# Side chains at an antibody interface with a DUF4180 protein

The target was a DUF4180 domain-containing protein from Bacillota.

Target sequence: MNYRVVNKNNVKYIEFASEAWKLSSEQDVVDCISICMEKDIYTIIFPSKVLSEDFFNLKTRLAGMALQKFINYHVKVAVIIEDEEQYNDRFKEMIMEANKGNNFRTFKNIQEAEIWISKL

Starting antibody Fv, numbered sequentially along each chain: VH: QITLKESGPTLVKPTQTLTLTCTFSGFSFGKSRVYISWIRQPPGKALEWLASIFWMGKKVNNPSLKSRLTVTKDTSKNQVVLTMTNMDPVDTATYYCARFPLLISLLGVEVVWGQGTLVTVSS VL: DIQMTQSPSSLSTSVGDRVTITCRASQGIYKFLAWYQQKPGKAPKLLIYAADKLQSGVASRFSGSGSGTDFTFTISSLQPEDVATYFCQQYFSPYLTFGQGTKLEIK

This is the structural model for those sequences.
């Protein structure tokens, strides 16, 4: 699991990288929360390629569980999705509903995510 | 072998502050991804979670009691301390500390409870 | 706050009988549910975690099932040493909550 701490212009977050690792299990969600706790930073950016096929398949319940667990641990999450059209309708409906709140949001690029984080 | 033991006063007067200490051994709190919780049980009643402290020091309190509760850790002494203000006879209970790993769905062997200590609140 | 509603509150049955206890969560908790046994004057003992996984060293007559909001704990053949109070606990949230307990006795 590769990540970096970003601290700039009053914006702090943990950005995960997808070299050989993907968020694919409950253990991975807990590991992300653990890193947040260790760094005292409760904002995450995920590039979409860090998220597994199981995350995008709502039948696995991985995305729903992850979202709710991040909320319960007060972790704000941004996912960078450059092209939403590649995802199925059920996933798009989930992110539409999540985007109505202020805990989990999707953005086309990291700059938009950083603007959102700056207002948290 | 991981052990936890509660210690502190067994009798407290109404309005006084209760301080309980959980002393543990068999692991390093700060190097294990665990949390220690304080949980109480009034005689003949259900368990009630009070507060937790995570290995890196983050704390979570029961919202219904949060103004009364303080939890701290001293990793050099292998201790977690609960402070509860303004005690009332309804707070009479057995008080436990317990160790939980952060990801309980992988737990088989890492949930450990102390033996408990009865605290009676009476004039 | 996730409320856990457990039933029955007490149960009296015979050695060898099958025992069933249920827990319902006020919201979905997936499989983040544990079952405990507690004997008088003792700390709780973990029997089942992740709704259906048997803790190491626990007898195979104990089992659990369920997901989401509805969970069941079963003793397949009641033994004399199983006289205790049994309760569930959700750990999906860091705000832990417990069922009210089921006092199990032998007739």
């Amino acid at each position: 699991m590769n990540y970096r701490v970003v601290n700039k212009n009053n914006v702090k977050y943990i950005e995960f990288a997808s070299e050989a690792w993907k968020l694919s299990s409950e253990q991975d969600v807990v590991d992300c929360i653990s890193i947040c706790m260790e760094k005292d930073i409760y904002t995450i950016i995920f590039p979409s390629k860090v998220l597994s096929e199981d995350f995008f398949n709502l039948k696995t319940r991985l995305a729903g569980m992850a979202l709710q667990k991040f909320i319960n641990y007060h972790v704000k999450v941004a996912v960078i999705i450059e092209d939403e059209e590649q995802y199925n309708d059920r996933f798009k409906e989930m992110i539409m509903e999540a985007n109505k709140g202020n805990n989990f949001r999707t953005f086309k690029n990291i700059q938009e995510a950083e603007i959102w984080i700056s207002k948290l | 072998q991981i052990t936890l033991k509660e210690s502190g006063p067994t009798l407290v007067k109404p309005t006084q502050t209760l301080t309980l200490t959980c002393t543990f051994s068999g692991f390093s709190f700060g190097k294990s991804r665990v949390y220690i919780s304080w949980i109480r049980q009034p005689p003949g009643k259900a368990l009630e979670w009070l507060a937790s402290i995570f290995w890196m020091g983050k704390k979570v309190n029961n919202p219904s009691l949060k103004s009364r509760l303080t939890v701290t850790k001293d990793t050099s002494k292998n201790q977690v301390v609960l402070t509860m203000t303004n005690m009332d006879p309804v707070d009479t209970a057995t008080y436990y500390c317990a160790r939980f790993p952060l990801l309980i769905s992988l737990l088989g062997v890492e949930v450990v409870w102390g033996q408990g200590t009865l605290v009676t609140v009476s004039s | 706050d996730i409320q856990m509603t457990q039933s029955p509150s007490s149960l009296s049955t015979s050695v060898g009988d099958r025992v069933t206890i249920t827990c319902r969560a006020s919201q979905g908790i997936y499989k983040f549910l544990a079952w405990y046994q507690q004997k008088p004057g003792k700390a709780p003992k973990l029997l089942i975690y992740a709704a259906d996984k048997l803790q190491s060293g626990v007898a195979s007559r104990f089992s659990g099932s369920g997901s989401g909001t509805d969970f069941t704990f079963t003793i397949s053949s009641l033994q004399p040493e199983d006289v205790a109070t049994y309760f569930c606990q959700q750990y999906f949230s860091p705000y832990l909550t417990f069922g009210q307990g089921t006092k199990l006795e032998i007739k």

Every structure and outcome here is a model's prediction, untested by experiment.

## The heavy chain's CDR-H2 loop

The first variant changed heavy Trp55 to Asn, and predicted affinity fell far below that of the starting design. The tryptophan had rested against Ser34 on a target helix. With asparagine, the antibody could not be placed reliably, suggesting that a small amide was a poor substitute for the broad ring. Trp55 stayed.

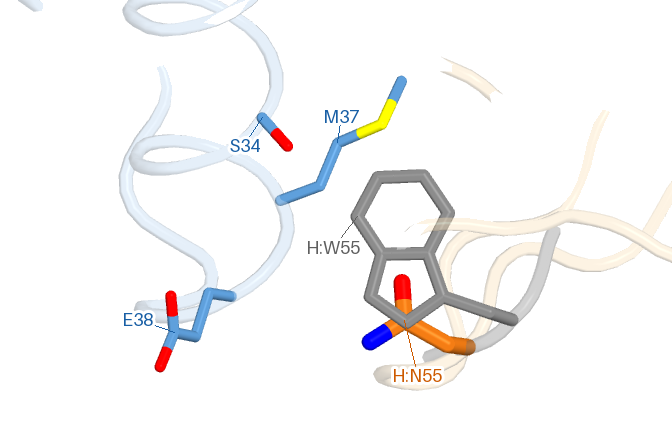
Heavy Trp55 to Asn, with the old side chain in gray, the new one in orange, and target Ser34, Met37 and Glu38 in blue. Throughout, dashed lines are the polar contacts of just the one model drawn; the text goes by what most predictions agree on, which may be fewer bonds.

According to the prediction, the heavy Lys58 to Ala variant bound about as well as the starting design. Lysine had touched target Met37 and Tyr42; alanine reached only Met37, while heavy Met56 picked up target Ser34. The long, charged side chain seemed dispensable, but the replacement was not kept.

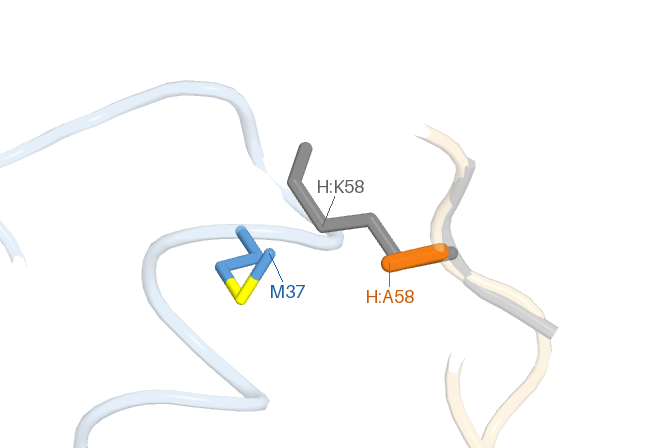
Heavy Lys58 to Ala beside target Met37, with the old binder laid onto the new pose.

Heavy Phe54 to Met came next, and it read as a large loss in predicted affinity. The phenyl ring had lain against target Met37 and Tyr73, whereas methionine left the binding geometry uncertain. A flexible hydrophobic chain apparently could not stand in for a flat ring, so Phe54 remained.

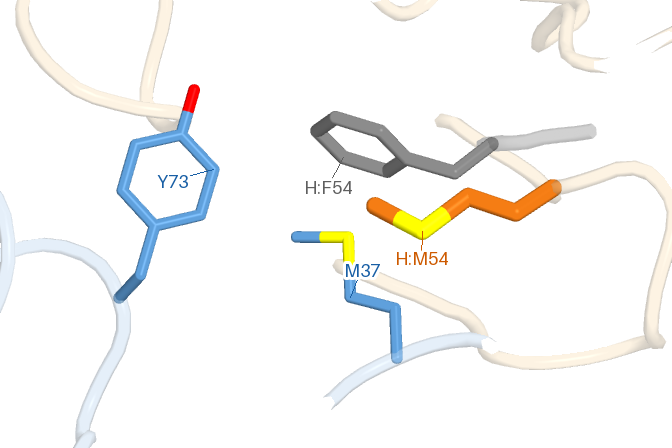
Heavy Phe54 to Met, with target Met37 and Tyr73.

## Around target Glu26, Asp31 and Lys69

One variant combined heavy Arg33 to Gly, heavy Leu106 to Glu and light Phe32 to Trp. Computed affinity declined from the best design so far, still the starting one. Glycine gave up a salt bridge to target Asp31 and packing against Ser34. The tryptophan kept target Glu26 and Lys69 but lost Met65, and heavy position 106 had no lasting contact either way. The missing salt bridge was a plausible cost, though no replacement could be blamed alone. None was adopted from this variant.

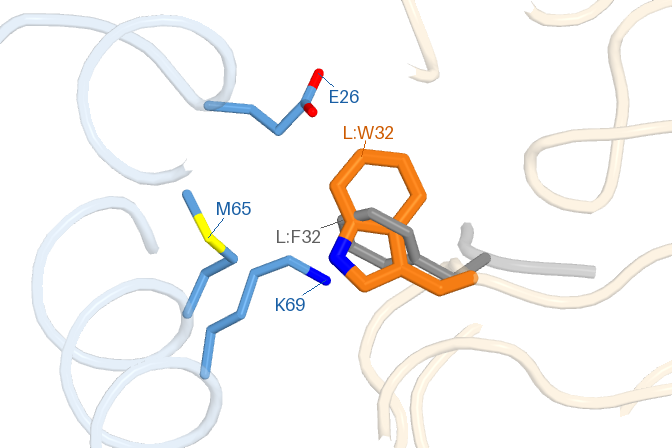
Light Phe32 to Trp among target Glu26, Met65 and Lys69.

A variant with light Tyr30 to Arg, Phe32 to Ala and Tyr95 to Phe was predicted to bind worse than the best design so far. Tyr30 had leaned on target Arg61 and Met65 and hydrogen-bonded to the Met65 backbone; arginine instead bonded to the Gly64 backbone and touched Gly64 and Gln68. Alanine lost the ring's contacts with target Glu26, Met65 and Lys69, while Phe95 traded a hydrogen bond to target His74 for simple packing. Removing aromatic surface from CDR-L1 may have hurt, and the set was dropped.

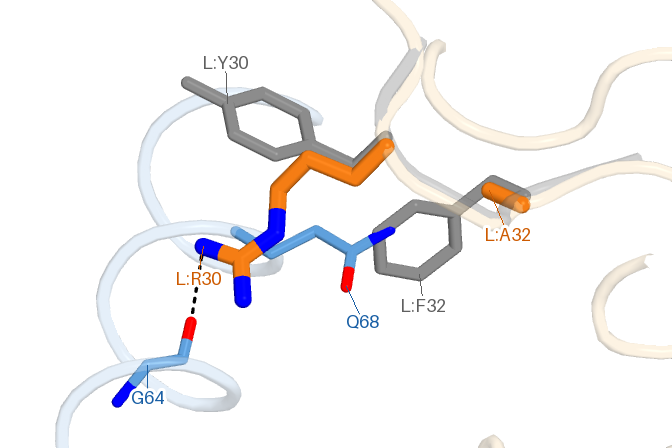
Light Tyr30 to Arg and Phe32 to Ala near target Gly64 and Gln68, with the old binder laid onto the new pose.

Heavy Arg33 to Gly, Met56 to Val and Leu103 to Asp together made no real difference to modelled affinity. The bridge to target Asp31 vanished again. Leu103, in CDR-H3, had covered target Glu26, Gln27 and Val30; aspartate kept Val30 but brought its negative charge close to that of Glu26. Valine preserved methionine's contacts with target Met37 and Glu38, and heavy Leu102 gained Met37. The even result might have hidden offsetting effects, and the variant was set aside.

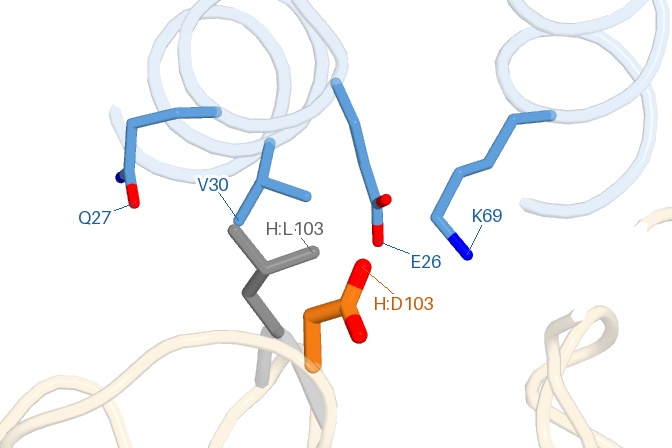
Heavy Leu103 to Asp, with target Glu26, Gln27, Val30 and Lys69.

Light Phe32 to Trp, on its own, improved predicted affinity over the best design so far. The larger ring still met target Glu26 and Lys69 and reached Val30 in place of Met65, which light Phe92 picked up. The indole probably filled this space between helical residues more fully. That also pointed to the heavy-chain replacements as the likelier trouble in the earlier variant containing Trp32. This time it was carried forward.

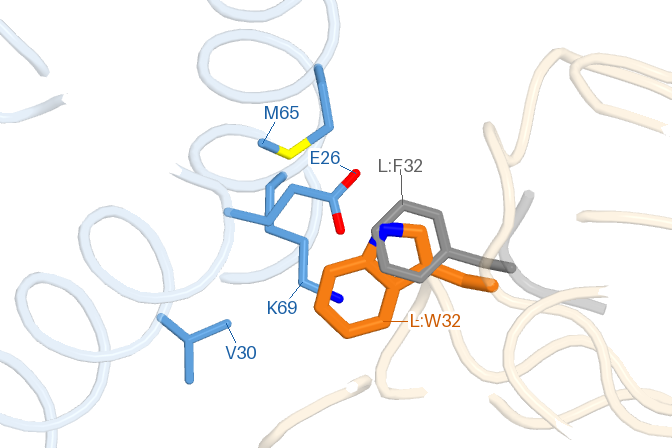
Light Phe32 to Trp, with target Glu26, Val30, Met65 and Lys69.

## The surface around target Met37 and Glu38

According to the model, combining heavy Phe54 to Val, heavy Leu102 to Phe and light Tyr91 to Trp weakened binding relative to the best design so far. Valine held target Met37 but lost Tyr73. Phe102 added Met37 to leucine's contacts with target Val30, Ser34 and Tyr73, and light position 91 only grazed target Lys69, as before. Elsewhere, heavy Met56 reached target Glu38 and light Gln27 hydrogen-bonded to target Gln68. These additions may not have repaid the loss of the ring at heavy 54, though the effects could not be separated. All three replacements were discarded.

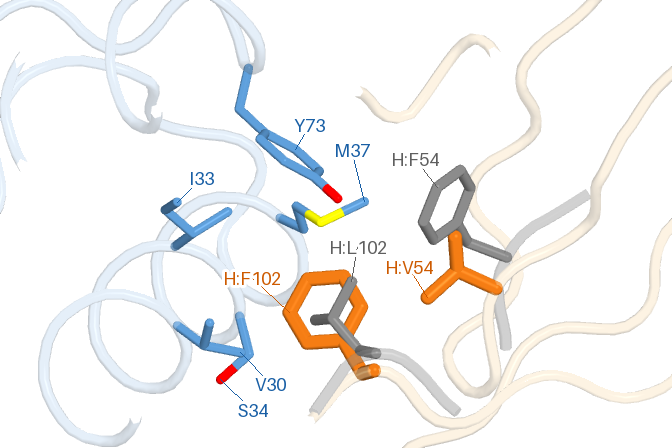
Heavy Leu102 to Phe and Phe54 to Val, with target Val30, Ile33, Ser34, Met37 and Tyr73.

Heavy Met56 to Thr read as a large gain in predicted affinity. In the best design so far, methionine had touched only target Met37; threonine lay against both Met37 and Glu38. Methionine had reached Glu38 in other variants, so that contact hardly explained the size of the gain. A short, beta-branched side chain may have fitted the helix with less flexibility to lose. Thr56 joined light Trp32 in the design.

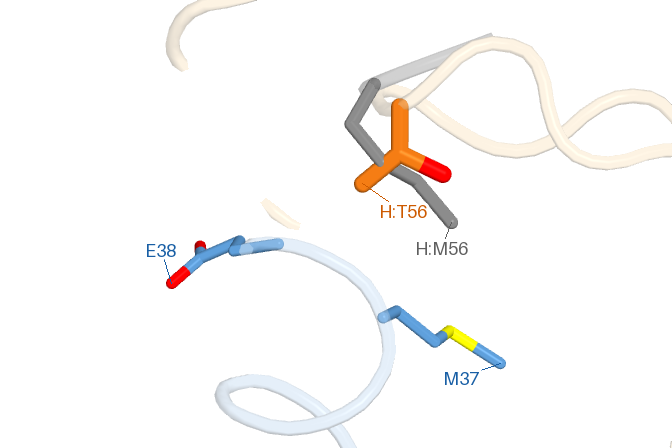
Heavy Met56 to Thr beside target Met37 and Glu38.

The next variant carried heavy Phe54 to Tyr, heavy Val109 to Asn and light Tyr91 to Leu. Computed affinity rose above the best design so far, and all three were kept. Tyrosine preserved the aromatic packing against target Met37 and Tyr73. Heavy position 109 made no stable contact before or after, light position 91 still only brushed target Lys69, and heavy Leu103 gained target Glu26. These modest shifts did not reveal which replacement helped.

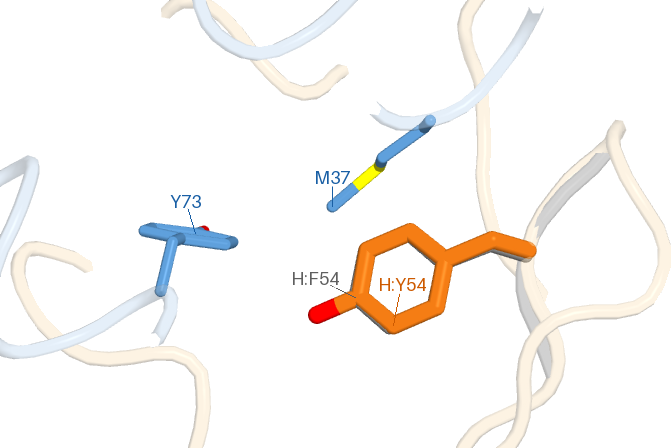
Heavy Phe54 to Tyr, with target Met37 and Tyr73.

The heavy Arg33 to Leu variant was predicted to bind worse than the best design so far. From CDR-H1, arginine had by now formed salt bridges with both target Asp31 and Glu38 while touching Ser34. Leucine retained only Ser34, which suggested that this acidic stretch of helix favored a positive partner. Arg33 stayed.

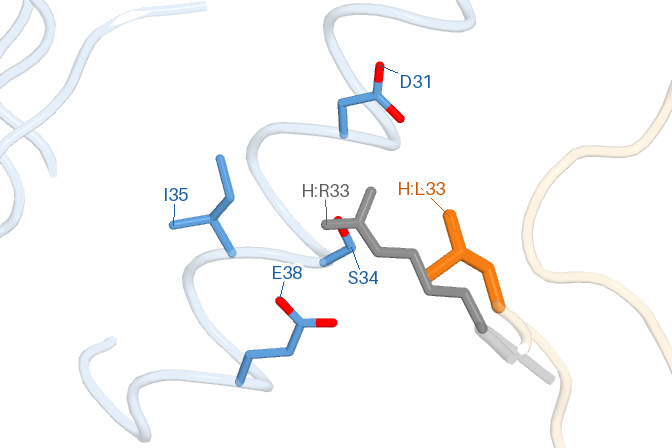
Heavy Arg33 to Leu, with target Asp31, Ser34, Ile35 and Glu38.

## The CDR-L3 and CDR-H2 sides of the interface

Light Tyr95 to Phe left expected affinity about where it was. Removing the hydroxyl removed the hydrogen bond to target His74, a loop residue, and the ring found no persistent contact. The bond apparently contributed little, perhaps because water could satisfy the same groups. Tyr95 was retained.

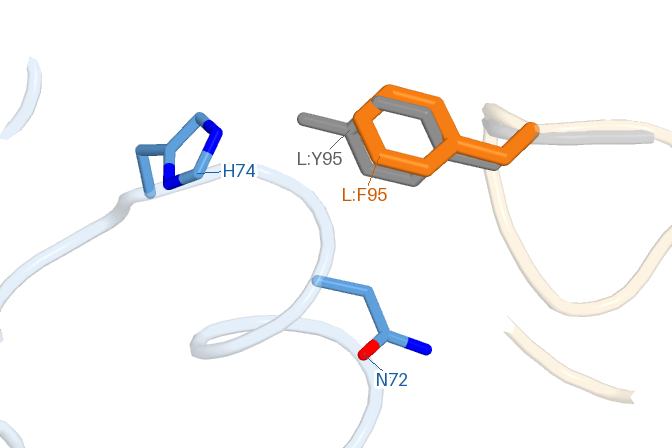
Light Tyr95 to Phe near target Asn72 and His74.

With heavy Trp55 to Arg, light Gln27 to Ile and light Phe92 to Asp, predicted affinity dropped far below the best design so far. Trp55 had spread across target Ser34, Met37 and Glu38 and hydrogen-bonded to Glu38. Phe92 had covered target Met65, Gln68 and Lys69, its backbone bonding to Lys69, while Gln27 had scarcely reached Gln68. The new complex was too uncertain to yield contacts. Swapping two well-packed rings for charged groups was a likely cause, although neither was isolated, and the variant was rejected.

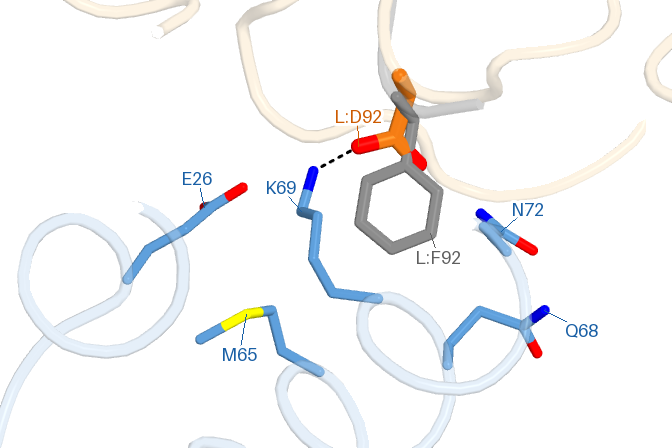
Light Phe92 to Asp, with target Glu26, Met65, Gln68, Lys69 and Asn72.

According to the prediction, the heavy Thr56 to Val variant bound much like the best design so far. Valine, similar in shape but lacking the hydroxyl, touched the same target Met37 and Glu38. Compact, branched shape therefore seemed to matter more here than polarity. Thr56 remained.

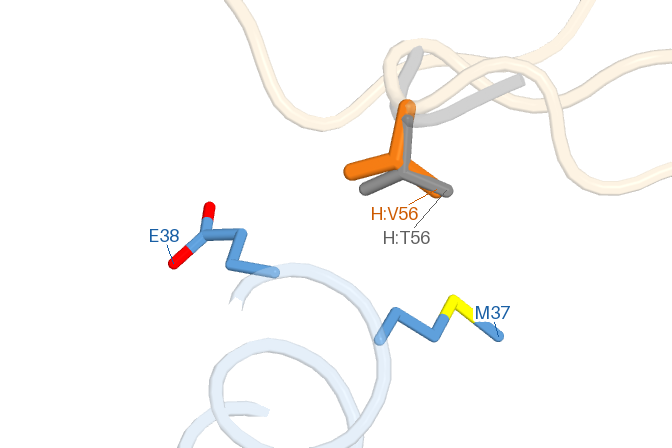
Heavy Thr56 to Val beside target Met37 and Glu38.

Light Tyr95 to Val read as no real change in predicted affinity. Valine lost the hydrogen bond to target His74 and made no steady contact of its own. Taken with the phenylalanine result, this implied that neither the hydroxyl nor the ring was essential. The replacement was not kept.

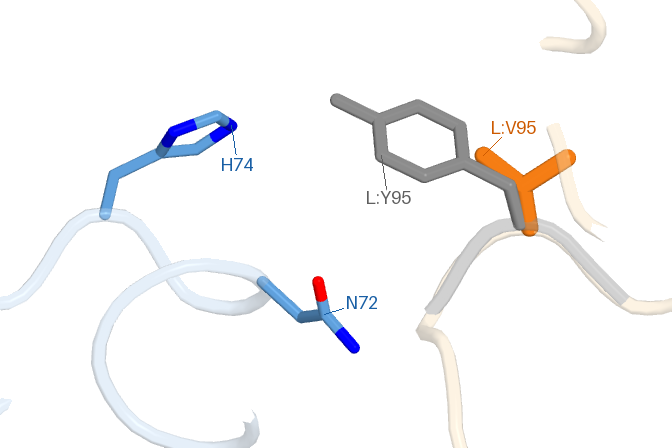
Light Tyr95 to Val near target Asn72 and His74.

## The whole interface

The best design overall carried heavy Phe54 to Tyr, Met56 to Thr and Val109 to Asn, with light Phe32 to Trp and Tyr91 to Leu. It was predicted to bind far better than the start, and its interface was modelled with confidence.

Final sequence: VH: QITLKESGPTLVKPTQTLTLTCTFSGFSFGKSRVYISWIRQPPGKALEWLASIYWTGKKVNNPSLKSRLTVTKDTSKNQVVLTMTNMDPVDTATYYCARFPLLISLLGNEVVWGQGTLVTVSS VL: DIQMTQSPSSLSTSVGDRVTITCRASQGIYKWLAWYQQKPGKAPKLLIYAADKLQSGVASRFSGSGSGTDFTFTISSLQPEDVATYFCQQLFSPYLTFGQGTKLEIK

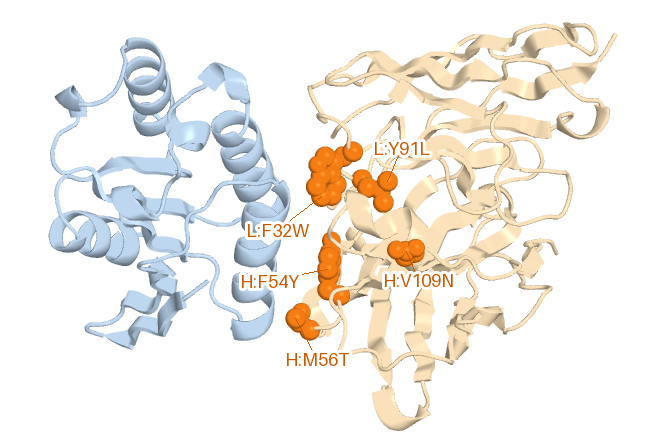
The whole final complex, with the target in pale blue, the binder in pale orange and the side chains that differ from the start as orange spheres.

The predictions favored broad aromatic side chains against this target's helices: Phe or Tyr at heavy 54 against Met37 and Tyr73, Trp at heavy 55 across Ser34, Met37 and Glu38, and Trp at light 32 against Val30 and Lys69, with a hydrogen bond to Glu26 in the final model. They also favored compact Thr or Val at heavy 56, and Arg at heavy 33 opposite target Asp31 and Glu38. Heavy Leu102 and Leu103 and light Tyr30, Phe92 and Pro94 supplied further packing, though none was varied alone. Heavy 58 and light 95 tolerated the replacements tried.

The choices to avoid, by these predictions, were giving up the rings at heavy 54 and 55, leaving a long methionine at heavy 56, and removing the positive charge at heavy 33.